# Antibody Fv variants against PhnA

The target is PhnA, an alkylphosphonate utilization operon protein from Streptococcaceae, or possibly one domain of it. The binder, an antibody Fv, sits on a site made mostly of loops, where hydrophobic side chains mix with charged groups and exposed backbone.

Target sequence: MTLPKCPHCGSEFTYELSDTTFGCSECGNDFTQADIDNASDKFVVLDSVGTELADGDDVIIVQDLPVKGMPKPIKKGTKAKNIRINENGKNGHFIDAKIDGFGAIGLKGSVVKKG

Starting Fv: VH: EVQLVESGGGLVQPGGSLRLSCAASGFTFSDYDMNWVRQAPGKGLEWVGEIDAKSIVITTHYAESVKGRFTISRDDSKNSLYLQMNSLKTEDTAVYYCARYDYGKRRRSSYGFSLDPWGQGTTVTVSS VL: DIVMTQTPLSLSVTPGQPASISCKSSQSFPPRAARLIINWVLQKPGQSPQRLIYELSKSASGVPDRFSGSGSGTDFTLKISRVEAEDVGVYYCMQQFPPYTFGQGTKLEIK

Predicted starting complex, target first:
Amino acid sequence: MTLPKCPHCGSEFTYELSDTTFGCSECGNDFTQADIDNASDKFVVLDSVGTELADGDDVIIVQDLPVKGMPKPIKKGTKAKNIRINENGKNGHFIDAKIDGFGAIGLKGSVVKKG
Amino acid sequence: EVQLVESGGGLVQPGGSLRLSCAASGFTFSDYDMNWVRQAPGKGLEWVGEIDAKSIVITTHYAESVKGRFTISRDDSKNSLYLQMNSLKTEDTAVYYCARYDYGKRRRSSYGFSLDPWGQGTTVTVSS
Amino acid sequence: DIVMTQTPLSLSVTPGQPASISCKSSQSFPPRAARLIINWVLQKPGQSPQRLIYELSKSASGVPDRFSGSGSGTDFTLKISRVEAEDVGVYYCMQQFPPYTFGQGTKLEIK
Repeated sequence: MTLPKCPHCGSEFTYELSDTTFGCSECGNDFTQADIDNASDKFVVLDSVGTELADGDDVIIVQDLPVKGMPKPIKKGTKAKNIRINENGKNGHFIDAKIDGFGAIGLKGSVVKKG
Repeated sequence: EVQLVESGGGLVQPGGSLRLSCAASGFTFSDYDMNWVRQAPGKGLEWVGEIDAKSIVITTHYAESVKGRFTISRDDSKNSLYLQMNSLKTEDTAVYYCARYDYGKRRRSSYGFSLDPWGQGTTVTVSS
Repeated sequence: DIVMTQTPLSLSVTPGQPASISCKSSQSFPPRAARLIINWVLQKPGQSPQRLIYELSKSASGVPDRFSGSGSGTDFTLKISRVEAEDVGVYYCMQQFPPYTFGQGTKLEIK
């Protein structure tokens, strides 16, 4: 039997309270199997409207994005196909995209929409 | 100690302009998204806009009520956040707070934790 | 824009009694999104806003354990198990997708 990580704080220091309920020693919250199922260990990236993104998804840029050193921005409506989720992206830029005219660009979920 | 100190508030006539500053200390300013939030007298909190942390992609977001009139910028060499307010209206009268988006170390979410800390605010009054 | 609607807008509580504040969003969030975006902010009288609860249910540093957050879908709740005098202020729920939006605020007073 493997005890789950706390879905509230991520701590491994958890314990059983009942058949259906667990406690966390670090944050003090109780949680259920439903809470665990909703709190997946997977690294999660959300688009601008809260939709989960995954490797291979296509996204649409939802606003003009100026790029340092470039004379023109990435235009609103630009489609980036076959993205990759990069957990090591700096400062929340977890979406690796290849965009014509700009090359490989790291993006935040807040400026894209799945589609 | 992480601190945010706003300045530049004052009295201005409708149609005028004002520039607010937010001086940051106690953290690596260039690593964090920065936000402006305002509070009209006797009213609740209203988000004004956000500028992303240092990146080759320059990203800003604005509330619809200020889009086209307000511009957020940052100078990472001076640890400073700015709000340029143009075409001011009486409805822009408020206390203006800067706030850091505390991203945290966890990689489970692209949106991180929340706004923390908040500055003490600077008051803007738009009146004839 | 996602609208956050708080009820009640004003709450007067006898010290030692529980309090509950409801926040409803105009759109439903997938379970993982809800846990990541819902925050609660407290503004005590004469002070700047301060973080209270983040990621739906996590307490900020220094927040007493009598505060708890919960919810799913469109319905989110902040509970105070036993209200104390120091808890007076205005409580805001917040969602953190741009444009960020706050509830109208709930003013908590002591009876």

Binder residues carry H: or L: for the heavy or light chain, and target residues have no prefix. Numbering is sequential along each chain and follows no antibody scheme. Nothing here is measured; every structure and outcome is computed.

At the start, CDR-H2 pairs with the backbone of P66 and K68, while H:D33 and H:D52 form salt bridges with K108. CDR-H3 lies against V45, L46 and F94, and the light chain reaches V44, G50 and E52. Each mutant is made from, and compared with, the best design so far, called the working design.

## 1. L:R35V

L:R35, in CDR-L1, has no lasting contact with the target. With valine in its place, predicted binding holds steady. The valine finds no partner either, which probably explains why neither charge nor size matters in this pose. The arginine stays.

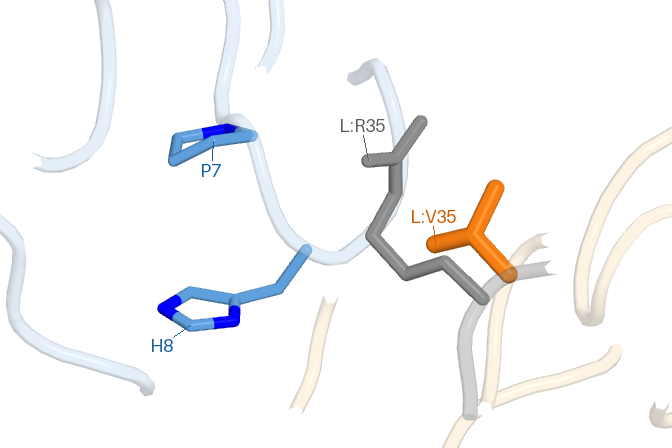
L:R35V with target P7 and H8; close-ups show the old side chain in gray, the new one in orange and target residues in blue. Only one of the repeated predictions is pictured each time, with dashes for its possible hydrogen bonds; a bond that most other predictions lack is treated as absent in the text.

## 2. H:S110N

H:S110, in CDR-H3, rests against V45 and F94. Asparagine is predicted to make the Fv a far tighter binder. It keeps those contacts, reaches L46 and hydrogen bonds to that residue's backbone. Elsewhere, H:R107 settles on F94, H:S55 meets H93, and the H:K54 backbone bonds to N91. The longer polar side chain may help seat both heavy-chain loops, spreading the benefit beyond its own contacts. This becomes the working design.

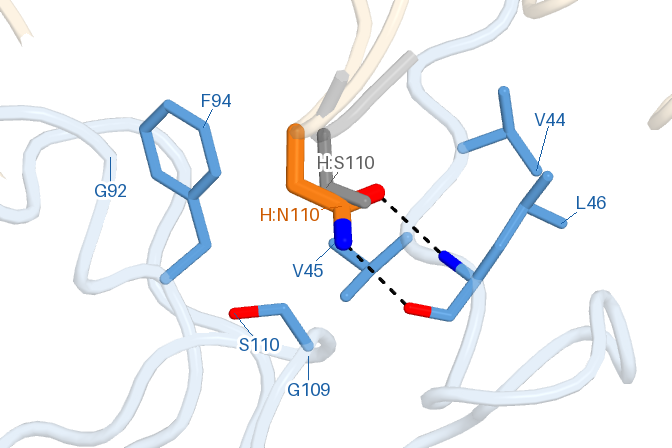
H:S110N among target V44, V45, L46 and F94.

## 3. L:P98H

L:P98, in CDR-L3, touches target S110 in the starting model but has no persistent contact in the working design. Introducing histidine increases the predicted affinity. The new ring only grazes S110, so direct contacts do not explain the gain, though replacing a proline might let the loop relax. The change is carried forward.

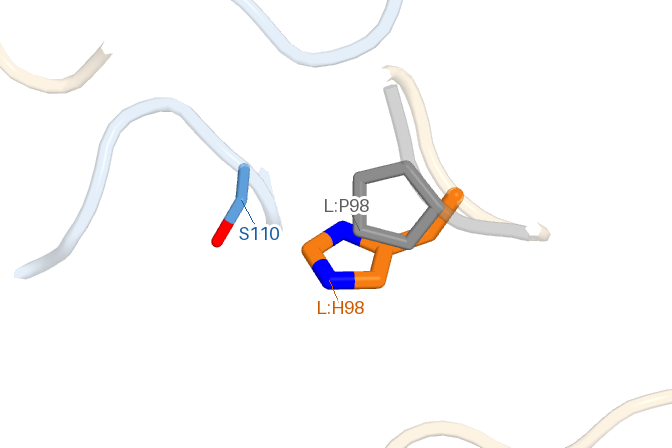
L:P98H beside target S110.

## 4. H:R107Y + H:S109D + H:Y111T + L:R32Y

In CDR-H3, H:R107 lies on F94, H:S109 bonds to the V44 backbone, and H:Y111 covers L46 while bonding to the D47 backbone. In CDR-L1, L:R32 touches V44 and forms a salt bridge with E52.

Modelled binding strength for this mutant is far lower than for the working design. It yields no reliable pose, so its contacts cannot be read. Losing an aromatic ring and a salt bridge while putting a carboxylate near V44 could all cost something, but no single change can be blamed. None is kept.

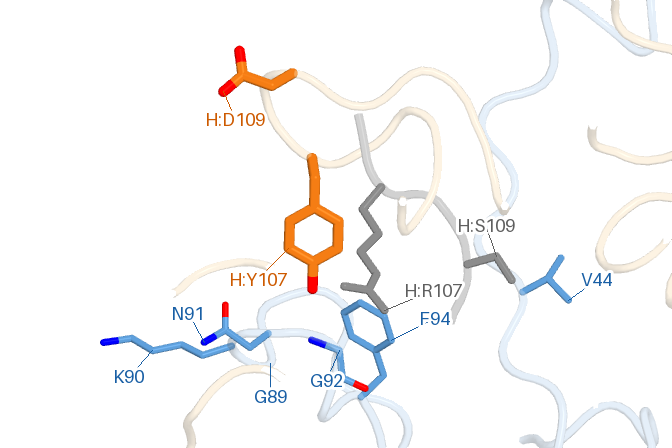
H:R107Y + H:S109D laid onto the earlier pose, with target V44, N91, G92 and F94.

## 5. H:R107P

H:R107 leans on F94, with its positive charge close to that of K108. Against the working design, the computed outcome for proline is flat. Proline just brushes F43 and F94, and H:Y103 gains a hydrogen bond to K108. That bond and reduced charge repulsion may offset the lost packing. The working design stands.

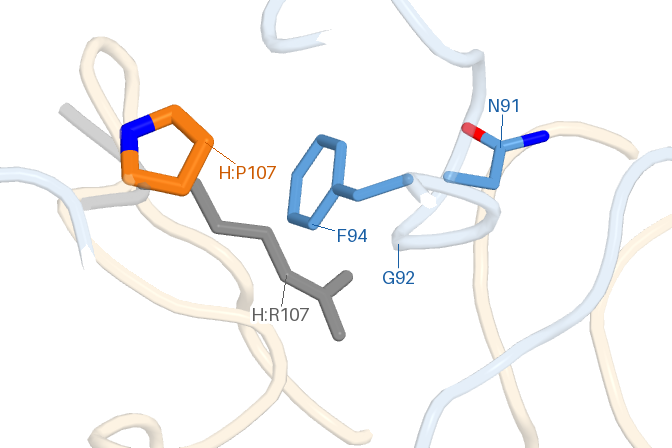
H:R107P with target N91, G92 and F94.

## 6. H:S55G

H:S55, in CDR-H2, touches H93 and hydrogen bonds to it. The predicted verdict on glycine is neutral. Only a faint contact with H93 remains, and H:V57 slips off I105. The serine's bond seems to add little, perhaps because water serves H93 about as well. The change is not adopted.

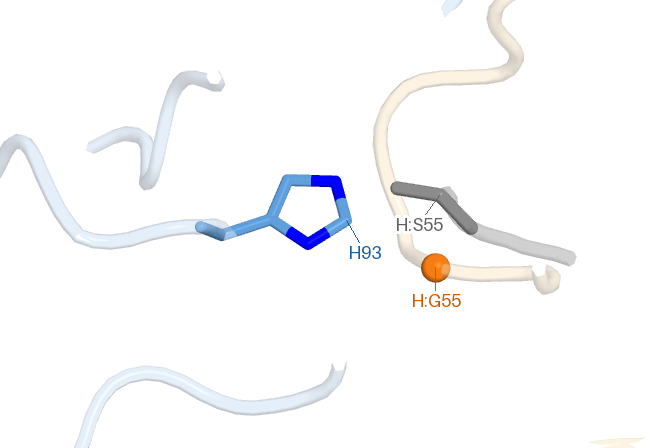
H:S55G next to target H93.

## 7. H:N110L

H:N110 nestles against V45, L46 and F94 and bonds to the L46 backbone. With leucine, predicted binding deteriorates sharply. The leucine lies on V44 instead, H:R108 and H:S109 lose their bonds to the V44 backbone, and H:R107 leaves F94. New contacts from H:Y103 to N91 and G92 do not compensate.

Leucine is about the size of asparagine, but its side chain cannot hydrogen bond, and it probably fails to hold the loop against this exposed backbone. Asparagine stays.

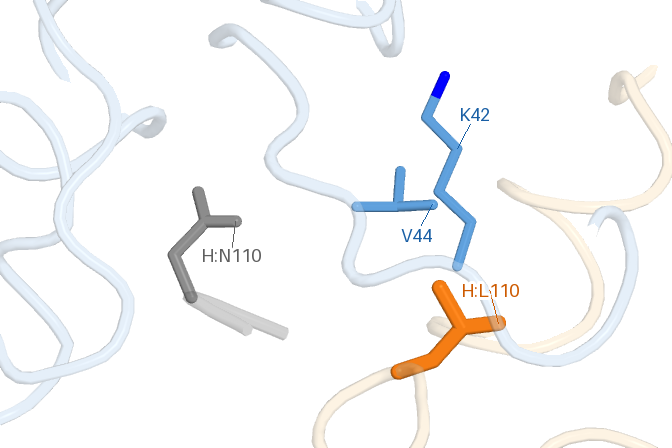
H:N110L with target K42 and V44.

## 8. H:I58L

H:I58, in CDR-H2, pairs backbone to backbone with P66. Leucine is expected to leave the Fv neither tighter nor looser. It preserves the bond and adds some packing against P66. The useful interaction probably belongs to the main chain, which either isomer supplies. Isoleucine is retained.

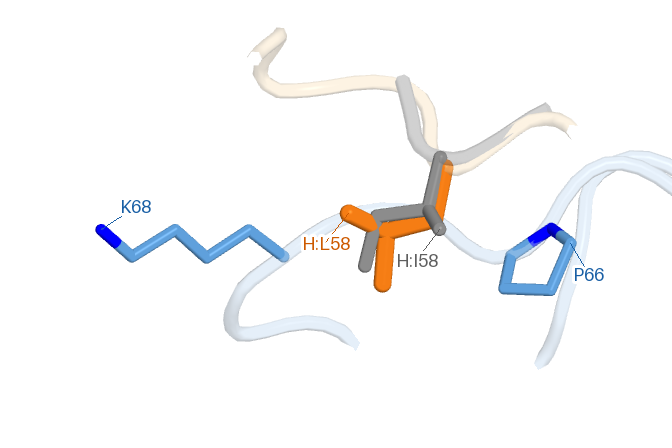
H:I58L alongside target P66 and K68.

## 9. H:N110S

This returns H:N110, with its contacts to V45, L46 and F94, to the starting serine, now with L:P98H present. Restoring serine decreases the predicted affinity. It still touches V45 and F94 and here bonds to the backbone of both V44 and L46, so the L46 bond alone cannot explain asparagine's advantage.

What goes is the packing on L46, the H:S109 bond to V44 and the H:V57 contact with I105. Asparagine may simply fill this spot better and support the surrounding contacts. It remains in the working design.

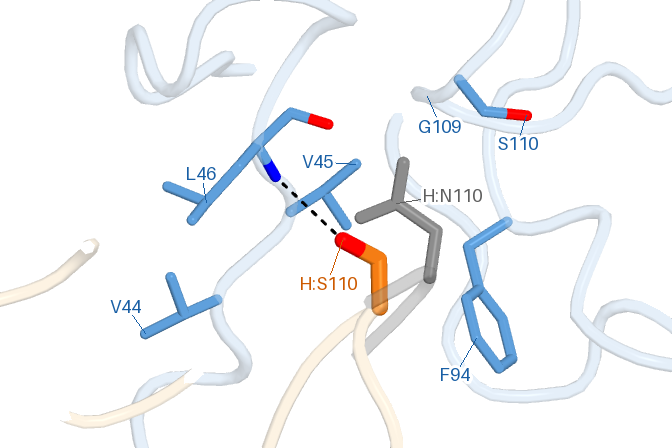
H:N110S among target V44, V45, L46 and F94.

## 10. H:V57Q

H:V57, in CDR-H2, sits on the hydrophobic patch formed by L65 and I105. Predicted binding strength with glutamine is lower than for the working design. Glutamine keeps I105 and bonds to the G106 backbone, but gives up L65. H:S55 also loses its packing on H93, and H:K54 comes near the like-charged K68. A compact nonpolar side chain appears to suit this patch better than a flexible amide, and valine stays.

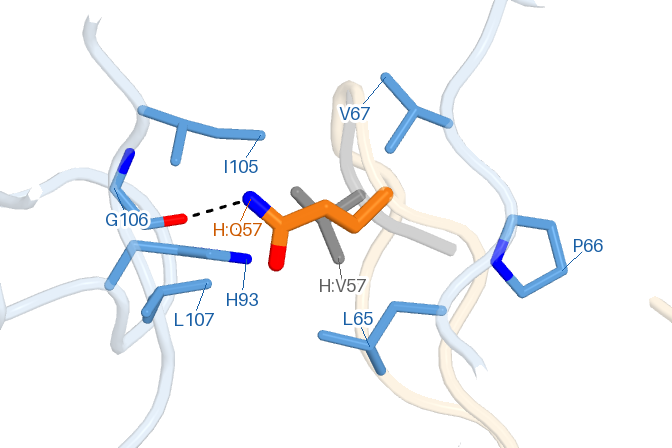
H:V57Q with target L65, H93, I105 and G106.

## 11. H:R108L

H:R108, in CDR-H3, touches D41 and bonds to its backbone, forms a salt bridge with E87, and pairs its own main chain with V44. The computed outcome for leucine is essentially unchanged binding. The D41 packing and V44 pairing survive, while the side chain's polar interactions vanish. Those may be worth little once the cost of shedding water is paid. The change is left aside.

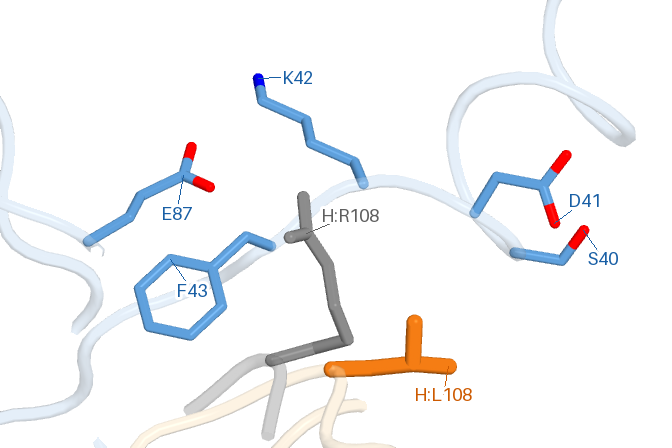
H:R108L near target D41, K42, F43 and E87.

## 12. H:R107I

Isoleucine now replaces H:R107, which lies on F94 near K108. The modelled verdict is neutral for binding. Isoleucine keeps the F94 contact, H:Y111 gains one with target S110, and L:R32 loses its salt bridge to E52. Together with the proline result, this suggests that the position has no particular need for arginine. The working design is unchanged.

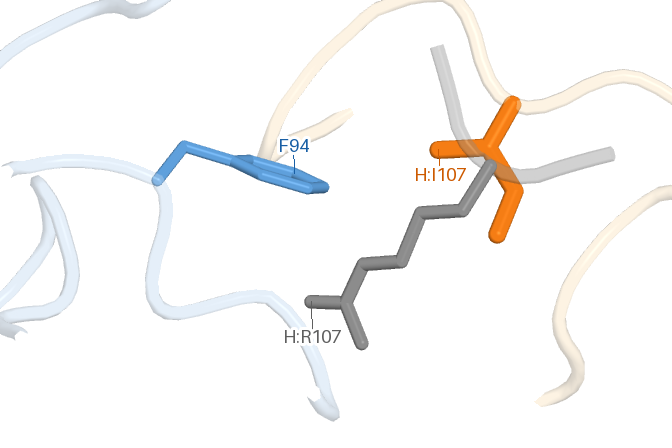
H:R107I against target F94.

## 13. H:S109F

H:S109 touches V44 and hydrogen bonds to its backbone. With phenylalanine, predicted binding deteriorates. The ring still meets V44 but makes no such bond, and the contacts of H:V57 with I105, H:R107 with F94 and L:R32 with E52 disappear. Such scattered losses suggest that its bulk disturbs how the Fv sits, beyond the cost of the missing hydroxyl. Serine is kept.

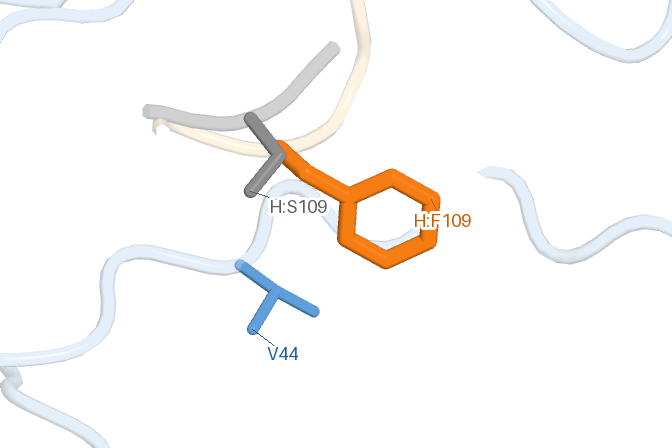
H:S109F beside target V44.

## 14. H:R108N

H:R108, with its links to D41, E87 and V44, is shortened to asparagine. The Fv is predicted to bind about as tightly as before. Only the main-chain pairing with V44 remains. Arginine, leucine and asparagine all preserve it and fare alike, so the side chain probably matters little here. The arginine is left in place.

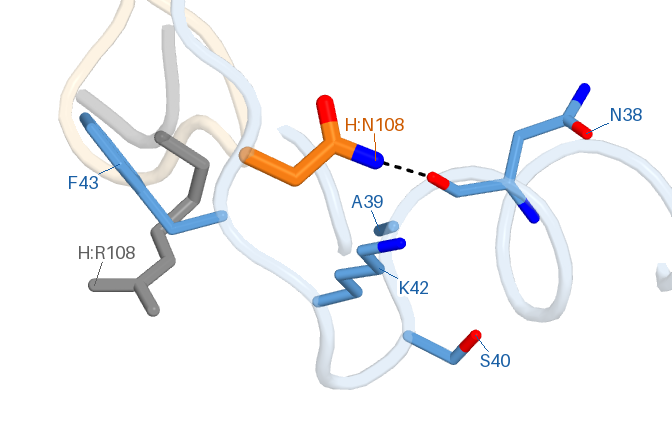
H:R108N with target N38, S40, K42 and F43.

## 15. H:A53H + H:R107I + H:N110Y + L:F97S

H:A53, in CDR-H2, touches N91. H:R107 and H:N110 share F94, with the asparagine also holding V45 and L46, and L:F97 in CDR-L3 covers V49 and G50.

Introducing these changes greatly decreases the predicted affinity. The pose is too uncertain to assign contacts. H:R107I is neutral alone, so suspicion falls on crowding by the larger rings or on lost hydrophobic cover at V49, but their effects cannot be separated. The set is dropped.

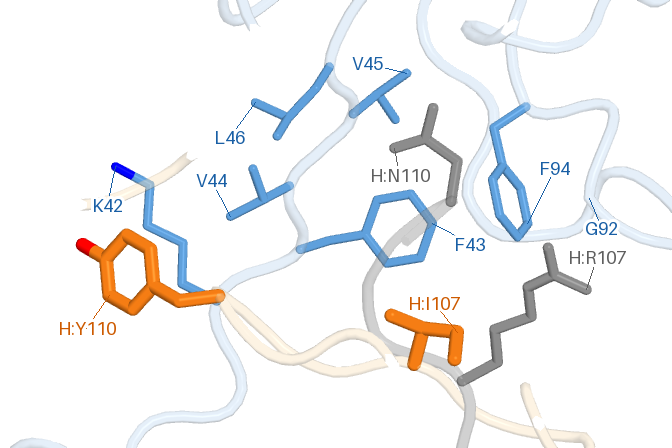
H:R107I + H:N110Y laid onto the earlier pose, with target V44, V45, L46 and F94.

## 16. H:D52A + H:R107S + H:N110H + L:F97L

H:D52, in CDR-H2, forms a salt bridge with K108. H:R107 lies on F94, H:N110 engages V45, L46 and F94, and L:F97 rests on V49 and G50.

Computed binding strength is higher than for the working design, and the whole set is kept. The pose shifts. H:A52 still touches K108 and L:L97 still covers V49 and G50, but neither H:S107 nor H:H110 has a stable partner. H:H61 gains a hydrogen bond to S110, L:Q27 bonds to the V49 backbone, and H:Y103 meets G92. The bonds from H:R108 and H:S109 to V44 are lost, as is that from H:S55 to H93.

The changed residues' own contacts do not explain the gain, which may come from the new seating. No change earns the credit alone, and the earlier preference for H:N110 seems tied to the earlier pose.

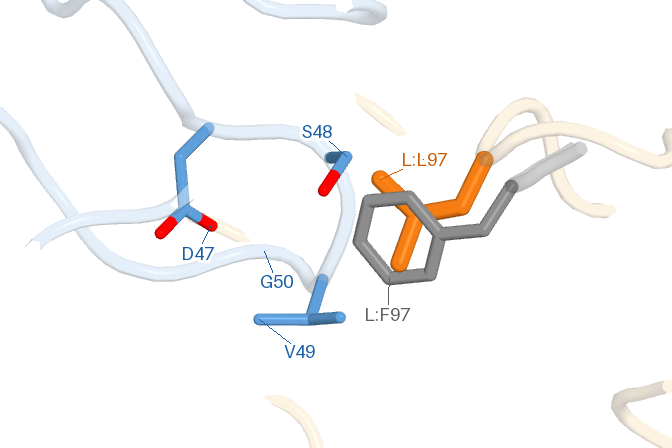
L:F97L with target D47, S48, V49 and G50.

## The final design and what PhnA asks of a binder

Mutant 16 is the best overall, with a confidently modelled interface and far better predicted binding than the start. It differs from the start by H:D52A + H:R107S + H:S110H + L:F97L + L:P98H.

Final Fv: VH: EVQLVESGGGLVQPGGSLRLSCAASGFTFSDYDMNWVRQAPGKGLEWVGEIAAKSIVITTHYAESVKGRFTISRDDSKNSLYLQMNSLKTEDTAVYYCARYDYGKRSRSHYGFSLDPWGQGTTVTVSS VL: DIVMTQTPLSLSVTPGQPASISCKSSQSFPPRAARLIINWVLQKPGQSPQRLIYELSKSASGVPDRFSGSGSGTDFTLKISRVEAEDVGVYYCMQQLHPYTFGQGTKLEIK

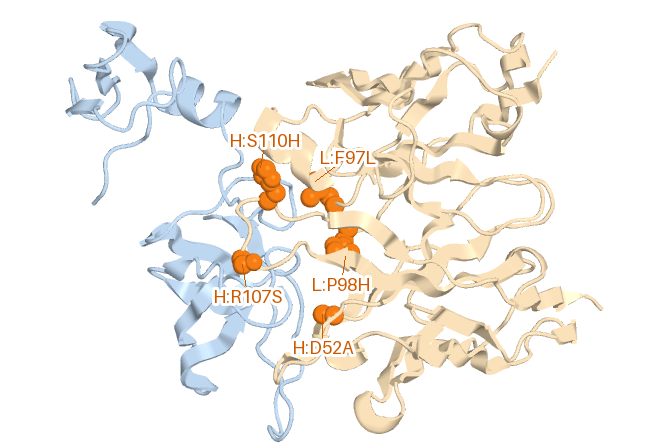
The final complex, with the target in pale blue, the binder in pale orange and side chains that differ from the start as orange spheres.

The predictions favor a binder that pairs with exposed loop backbone and covers the nonpolar patches beside it. In CDR-H2, H:I56 and H:I58 supply main-chain bonds to K68 and P66, while a compact hydrophobic residue, H:V57, sits on L65, I105 and L107. K108 is met by the acid H:D33 and a hydrogen bond from H:Y103, and S110 by the polar ring of framework residue H:H61. In the light chain, nonpolar L:A33, L:L36, L:I37 and L:L97 cover V44, L46, V49 and G50, flanked by salt bridges from L:R32 to E52 and, in the final pose, L:R35 to D41. Most of these roles are read from the model and have not been tested singly.

In CDR-H3, the preferences appear to depend on pose. While the loop bonds along V44 to L46, the predictions favor the small polar H:S109 and H:N110 and tolerate varied side chains in place of H:R107 and H:R108. They argue against leucine replacing H:N110, a bulky ring replacing H:S109 and a polar amide replacing H:V57. H:H110 is favored only as part of a combination, so these preferences need checking again whenever the pose moves.